# Nanobody substitutions at the active-site face of a phage thioredoxin

The target was TrxA, a thioredoxin-family protein from an uncultured Caudovirales phage. The site comprised its Trp-Cys-Gly-Pro-Cys motif and neighbouring loops, with short stretches of helix and strand.

Target sequence: MNMKILKFSASWCGPCKMLSMTIKGIEDQIPYPVEEIDIDVNTEMAQKYSIRGVPTMVLVDGDKEVKRKVGAMTTPELKQFLSI

Starting nanobody (VHH): QVQLQESGGGLVQAGGSLRLSCTVSGRIFSTDSLGWFRQAAGKGREFVAAMIWGGSSTYHTDSVKGRFTISKDSAKNTMYLQMNSLKPEDTAVYYCAHSRDRAFRLDPDGYPNWGQGTQVTVSS

Predicted complex (target, then binder):
């Protein structure tokens, strides 16, 4: 398994900062690496995953998308997304 | 379940200004997103600008940066779009939209709630 989380964000995005705080709050429980992708810098990745809003978290296994969630999450929502 | 009503559209000469209003009926949470879209004849709805209600986060599409400014009056539950240096290509029906998904949505499909629209016509 080569699972990781792609977190699409932007520097102007308040909800993206909220999500980062939630992630930091449980970072020792997260079973996958989290890769931050700024949609203004890496437009090719944003296009590849058809990102229509920020934040968007995409769980991938190698190149295969497993699931995604748009929007900031509470801690329970984030745990549910991660299945932890 | 908010309701949205746009106003302030009209006919204006190129180079002119208009201010659009979007009055929101119902409860708006600080994490809600509000946006302006526009639809020219025969085209889909195009993103113009968006904000998160409770903060200072705003975003404008490149073609309107420096000319259009999104803002709000929290006491009146009203979002504004100040449109300066108007061009004929800005002619469209302008819509406001609302979502509760705690995200900046740049696509129309991300907004479940829409106003009826207000026509802006810019003559040369």
């Amino acid at each position: 398994m080569n699972m990781k989380i792609l977190k699409f964000s932007a520097s102007w995005c308040g909800p993206c900062k909220m999500l980062s705080m939630t992630i930091k709050g449980i970072e020792d429980q997260i079973p996958y690496p989290v890769e931050e992708i700024d949609i203004d810098v890496n437009t090719e990745m944003a296009q590849k995953y058809s990102i229509r809003g920020v934040p968007t978290m995409v769980l991938v296994d190698g190149d295969k998308e497993v699931k995604r969630k748009v929007g900031a999450m509470t801690t329970p929502e984030l745990k549910q997304f991660l299945s932890i | 379940q908010v309701q949205l009503q746009e106003s302030g559209g009209g006919l204006v000469q190129a180079g002119g200004s208009l201010r659009l209003s979007c009055t929101v009926s119902g409860r708006i949470f600080s994490t809600d997103s509000l946006g302006w879209f526009r639809q020219a004849a025969g085209k889909g709805r195009e993103f113009v600008a968006a904000m998160i209600w409770g903060g200072s986060s705003t975003y404008h599409t490149d073609s309107v940066k420096g000319r259009f400014t999104i803002s709000k009056d929290s006491a009146k539950n009203t979002m504004y779009l100040q449109m300066n240096s108007l061009k004929p290509e800005d002619t469209a029906v302008y819509y406001c939209a609302h979502s509760r998904d705690r995200a900046f949505r740049l696509d129309p499909d991300g907004y479940p709630n829409w106003g009826q629209g207000t026509q802006v016509t810019v003559s040369s």

All structures and binding effects described here were computed, and none was measured experimentally. Numbering is sequential along each chain rather than following an antibody scheme. Each mutant was made from, and compared with, the best design up to that point, called the working design.

## 1. F104S

The binder's CDR3 residue Phe104 packed against target Trp12, Cys13 and Pro15 and formed a backbone hydrogen bond with target Val54. F104S appeared severely detrimental to predicted binding. The mutant could not be placed reliably, probably because a small polar serine cannot cover this hydrophobic patch.

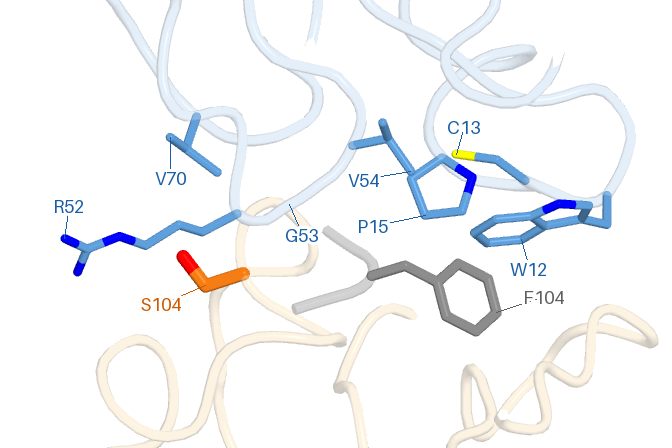
F104S overlaid on the earlier pose near Trp12, Cys13, Pro15 and Val54, with the old side chain gray, the new one orange and target residues blue. In every panel, a dashed line is a polar contact in that particular model; the text counts only contacts that most of the models share.

## 2. S57D and D107F

In CDR2, Ser57 hydrogen-bonded to the target backbone at Trp12 and Gly14; in CDR3, Asp107 packed against target Arg52 and formed a salt bridge with it. In silico, S57D with D107F raised affinity, and this mutant became the working design. Asp57 only grazed the target, while Phe107 lay against Arg52. A favorable ring-to-arginine contact may have outweighed the lost polar bonds, although neither substitution was tested alone.

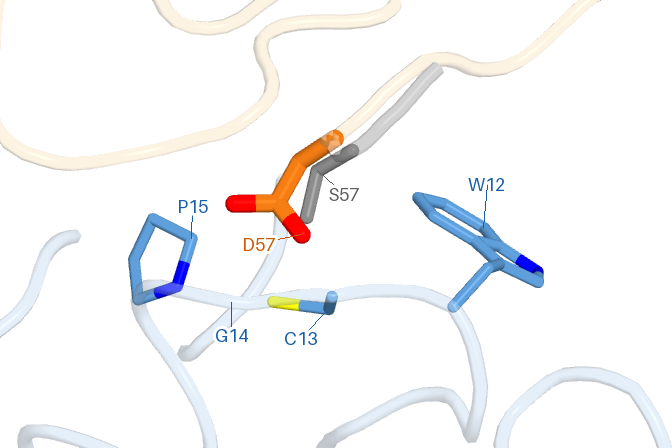
S57D beside target Trp12, Gly14 and Pro15.

## 3. T58A and F107D

CDR2 Thr58 brushed target Trp12, and Phe107 rested on target Arg52. With T58A and F107D, engagement with the target likely faded. Ala58 made no lasting contact, and Asp107 touched Arg52 without recovering its salt bridge, though binder Asp57 gained a hydrogen bond to the target's Gly14 backbone. This suggested a preference for the ring at 107, but T58A may have contributed.

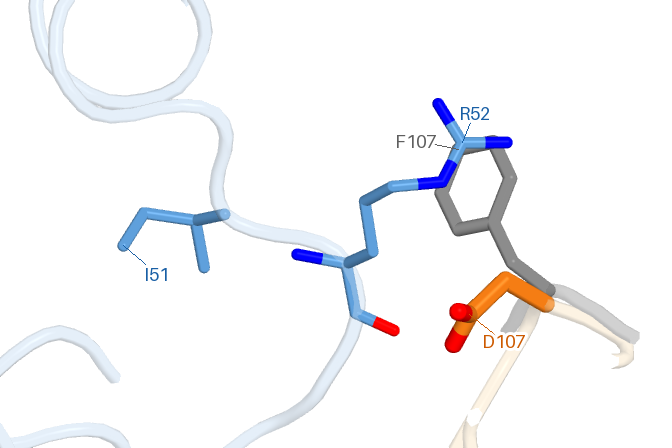
F107D beside target Ile51 and Arg52.

## 4. I52V, D57A and R102I

The binder's CDR2 Ile52 packed on target Pro15, and Asp57 skimmed the same motif. CDR3 Arg102 packed on target Ala72, hydrogen-bonded to its backbone and paired with target Glu77. Together, I52V, D57A and R102I appeared highly detrimental to predicted binding. No dependable pose emerged; trimming the Pro15 contact and removing arginine's polar interactions could both have mattered.

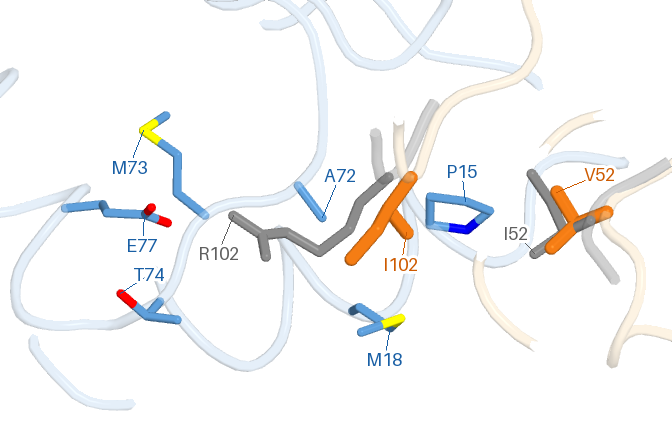
R102I and I52V near target Pro15, Met18, Ala72 and Glu77.

## 5. I52L, F104Y and D109G

Binder Ile52 and Phe104 both touched target Pro15, while CDR3 Asp109 formed a salt bridge with target Arg52. In silico, I52L, F104Y and D109G sharply lowered affinity. The binding mode became uncertain. Altered branching, an added hydroxyl at a hydrophobic patch and the lost charge were all plausible causes.

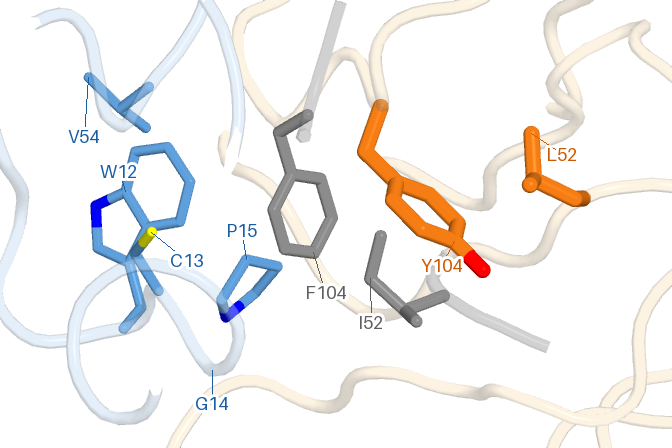
F104Y and I52L near target Trp12, Cys13, Pro15 and Val54.

## 6. R102G and A103S

Arg102 engaged target Ala72 and Glu77, and its neighbour Ala103 lightly touched target Pro15, Val54, Pro55, Val70 and Gly71. The R102G/A103S mutant's engagement likely fell steeply. Its position on the target was unresolved. Glycine may have loosened CDR3, and serine may have suited the largely nonpolar surroundings poorly.

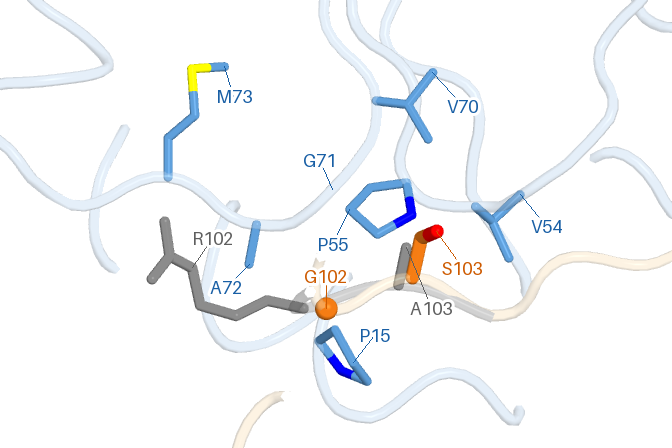
R102G and A103S near target Pro15, Val54, Val70 and Ala72.

## 7. R102M and F107I

Binder Arg102 lay against target Ala72, and Phe107 against target Arg52. R102M with F107I appeared very damaging to predicted binding. No convincing complex formed in the model, possibly because methionine lacks arginine's charge and isoleucine lacks a flat aromatic face.

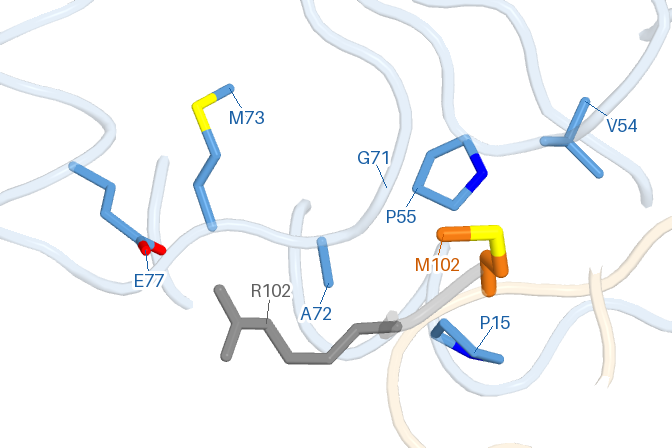
R102M near target Pro15, Ala72 and Glu77.

## 8. Y59V, R102I and R105A

CDR2 Tyr59 packed on target Trp12, while CDR3 Arg102 and Arg105 packed on target Ala72 and Val70, respectively. In silico, Y59V, R102I and R105A greatly reduced affinity. The mutant had no trustworthy pose. Three contacting side chains shrank at once, so the loss could not be assigned to any one.

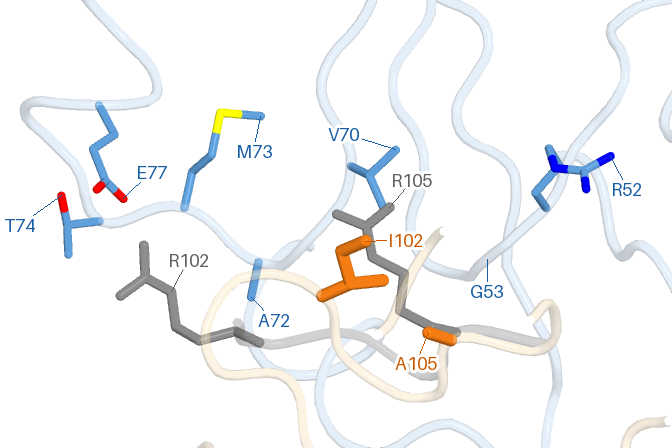
R102I and R105A overlaid on the earlier pose near target Val70, Ala72 and Glu77.

## 9. L106G and F107K

CDR3 Leu106 shared a backbone hydrogen bond with target Arg52, on which Phe107 packed. With L106G and F107K, engagement likely weakened drastically. The model did not settle on an interface. Glycine may have made the bonded backbone too flexible, and lysine may have been repelled by the arginine.

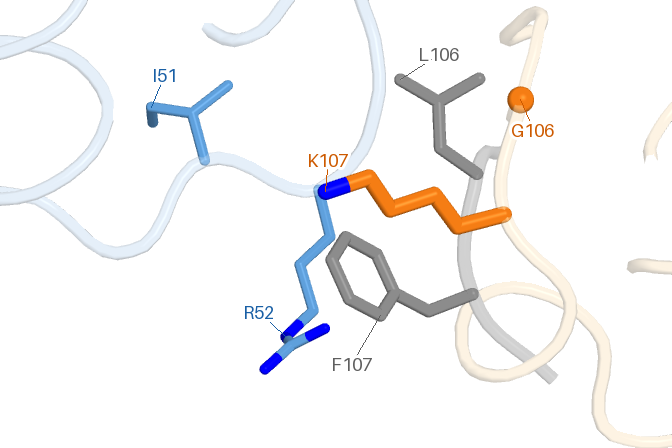
L106G and F107K beside target Ile51 and Arg52.

## 10. F104H

The binder's Phe104 ring covered target Trp12, Cys13 and Pro15. F104H appeared strongly detrimental to predicted binding. The pose became unreliable, suggesting that a smaller, more polar ring was insufficient here.

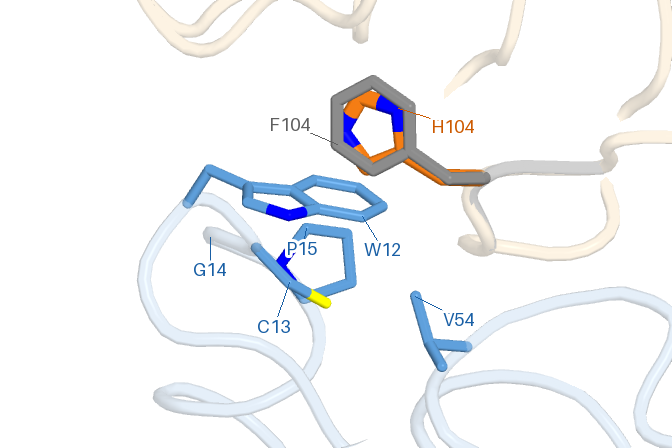
F104H near target Trp12, Cys13, Pro15 and Val54.

## 11. T58D, Y59F and L106V

Binder Thr58 grazed target Trp12, Tyr59 packed on it, and Leu106 bonded to the target's Arg52 backbone. In silico, T58D, Y59F and L106V lowered affinity substantially. No credible pose was obtained. The original contacts did not explain this, since phenylalanine keeps the ring and valine the backbone groups.

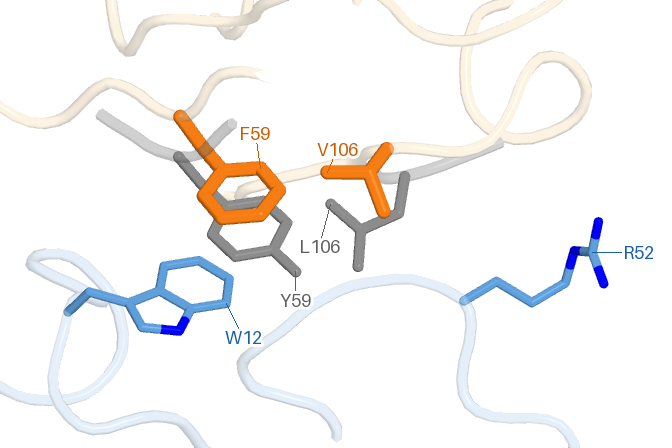
L106V and Y59F near target Trp12 and Arg52.

## 12. F104L

Phe104 sat on the target's hydrophobic patch, its backbone bonded to target Val54. The F104L mutant's engagement likely dropped sharply. Its placement was uncertain, implying that hydrophobicity without phenylalanine's size and flat shape was not enough.

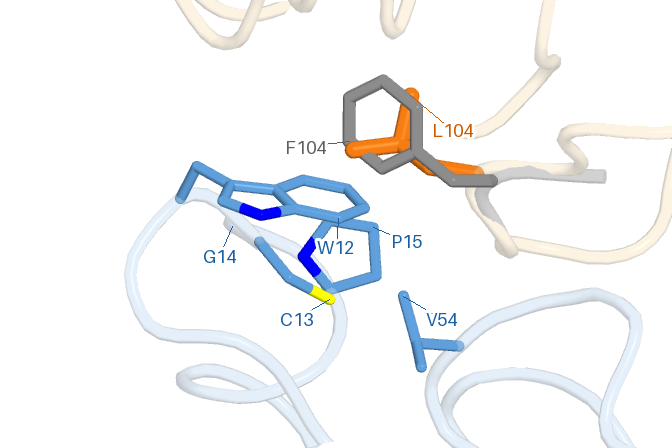
F104L near target Trp12, Cys13, Pro15 and Val54.

## 13. R102Y

Binder Arg102 combined packing and hydrogen bonds at target Ala72 with a salt bridge to target Glu77. R102Y appeared highly beneficial to predicted binding, and this mutant became the working design. Tyr102 kept the backbone-to-backbone bond and packing at Ala72 and added packing on target Pro15 and Met18. Covering this nonpolar surface with a broad ring was probably worth more than the lost salt bridge.

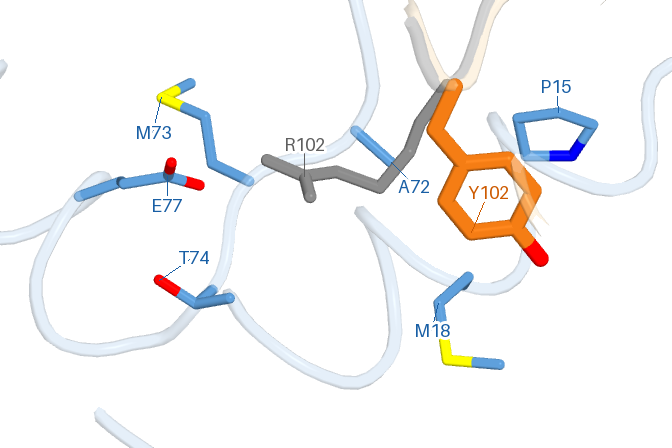
R102Y near target Pro15, Met18, Ala72 and Glu77.

## 14. D57P and F107Q

Asp57 made only glancing contact with target Trp12, Gly14 and Pro15, while Phe107 lay on target Arg52. In silico, D57P with F107Q markedly lowered affinity. Pro57 packed on Trp12, Gln107 still touched Arg52, and binder Ser56 gained a hydrogen bond to the Gly14 backbone. These contacts offered no clear explanation, though losing the ring or constraining CDR2 may have been costly.

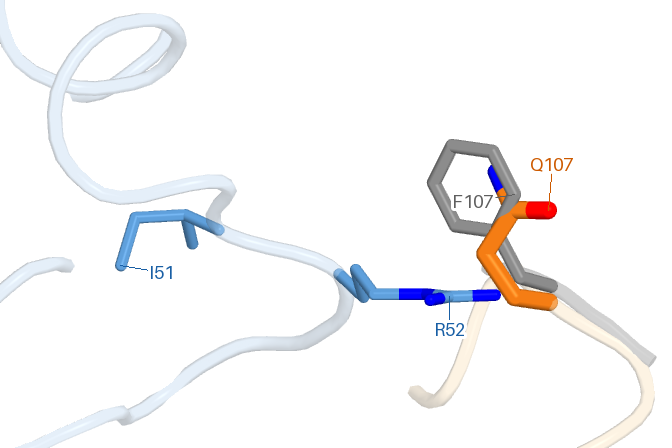
F107Q beside target Ile51 and Arg52.

## 15. Y102G and R105W

Tyr102 packed on target Pro15, Met18 and Ala72, and Arg105 on target Val70. The Y102G/R105W mutant's engagement likely faded severely. Gly102 retained only the backbone bond to Ala72, while Trp105 touched both Val70 and target Arg52. Lost tyrosine packing was the most plausible cause, although tryptophan's own effect remained unknown.

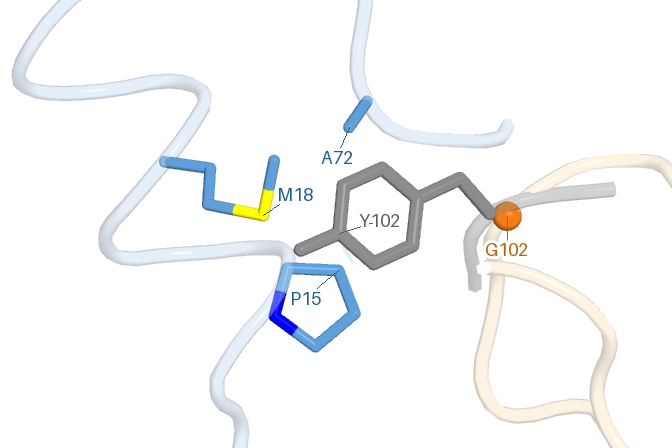
Y102G near target Pro15, Met18 and Ala72.

## 16. F29S, D57N and P112D

CDR1 Phe29 and CDR3 Pro112 had no persistent target contact, and Asp57 lightly met target Trp12, Gly14 and Pro15. F29S, D57N and P112D together appeared beneficial to predicted binding, giving a new working design. Ser29 and Asp112 likewise made no lasting contact, whereas Asn57 hydrogen-bonded to the Trp12 and Gly14 backbone. Its amide can donate hydrogen bonds, unlike a carboxylate, which may explain the gain, though indirect effects of the other substitutions were not excluded.

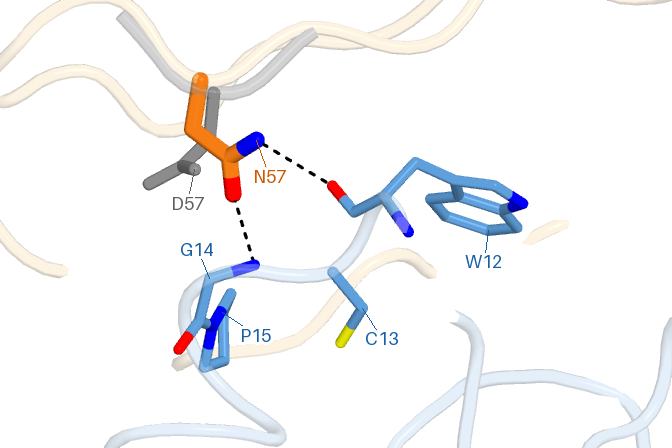
D57N beside target Trp12, Gly14 and Pro15.

## 17. Y59W and D109S

Binder Tyr59 packed on target Trp12, and Asp109 paired with target Arg52. In silico, Y59W with D109S reduced affinity by a large margin. The complex could not be modelled with confidence. The larger ring may have crowded Trp12, and serine could not supply the salt bridge.

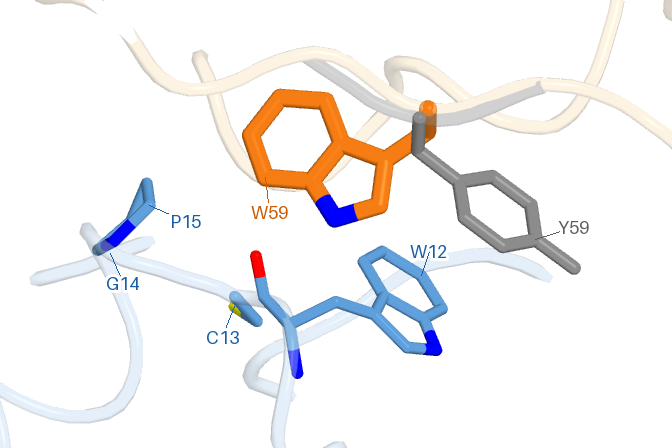
Y59W overlaid on the earlier pose near target Trp12 and Pro15.

## 18. F104L

Phe104 still contacted target Trp12, Cys13, Pro15 and Val54, now in a design carrying Tyr102 and Asn57. In this background, F104L likely weakened engagement greatly. Leu104 kept the packing on Trp12 and Cys13 and the Val54 backbone bond, but no longer packed on Pro15. This again suggested that the full ring was needed to span the patch.

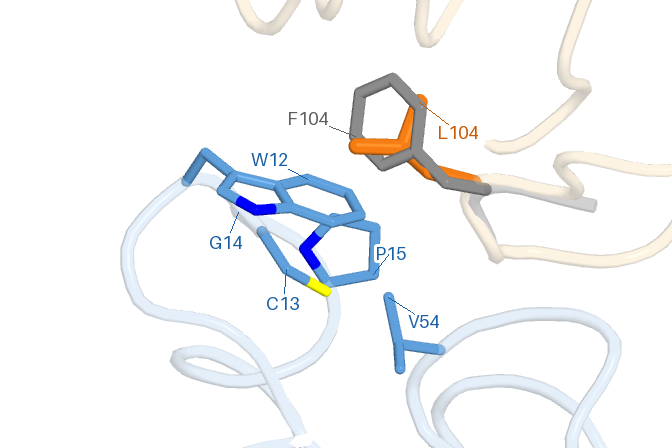
F104L beside target Trp12, Cys13, Pro15 and Val54.

## 19. A103D and F104L

Binder Ala103 lay close to target Pro15, Val54, Pro55, Val70 and Gly71, with Phe104 on the adjoining patch. A103D with F104L appeared severely detrimental to predicted binding, and no reliable pose remained. F104L alone had been damaging; a charge in these nonpolar surroundings may have added to the cost.

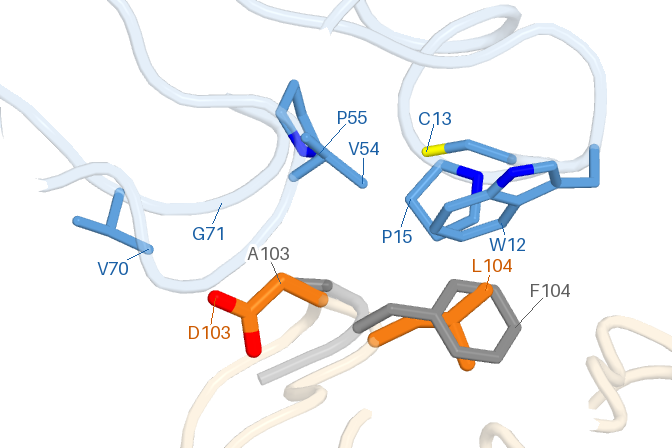
F104L and A103D near target Trp12, Pro15, Val54 and Val70.

## Final design and target preferences

Mutant 16 was the best overall, carrying F29S, S57N, R102Y, D107F and P112D relative to the start. Its interface was modelled with confidence, and its predicted binding was far better than that of the starting nanobody.

Final sequence: QVQLQESGGGLVQAGGSLRLSCTVSGRISSTDSLGWFRQAAGKGREFVAAMIWGGSNTYHTDSVKGRFTISKDSAKNTMYLQMNSLKPEDTAVYYCAHSRDYAFRLFPDGYDNWGQGTQVTVSS

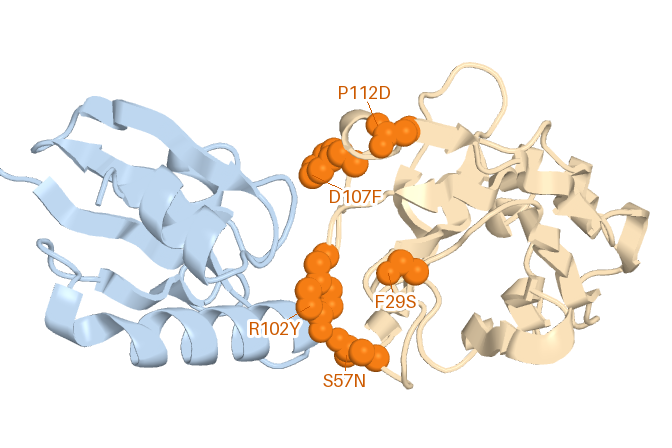
The final complex, with the target pale blue, the binder pale orange and side chains differing from the start as orange spheres.

The predictions favored aromatic coverage of the target's nonpolar surface, anchored by backbone hydrogen bonds from binder positions 102, 104 and 106 to target Ala72, Val54 and Arg52. The clearest evidence came from single substitutions: phenylalanine was preferred at 104, across target Trp12, Cys13 and Pro15, and tyrosine at 102, against target Pro15, Met18 and Ala72.

Combined substitutions gave more tentative support to a neutral hydrogen-bond donor at 57 and to Phe107 with acidic Asp109 around target Arg52. Binder Ile52, Tyr59 and Arg105 supplied packing on target Pro15, Trp12 and Val70, and were never varied alone.

The predictions argued most firmly against smaller or more polar side chains at 104. With less certainty, they disfavored glycine or aliphatic residues at 102, polar residues at 103, non-aromatic residues at 107 and loss of the charge at 109.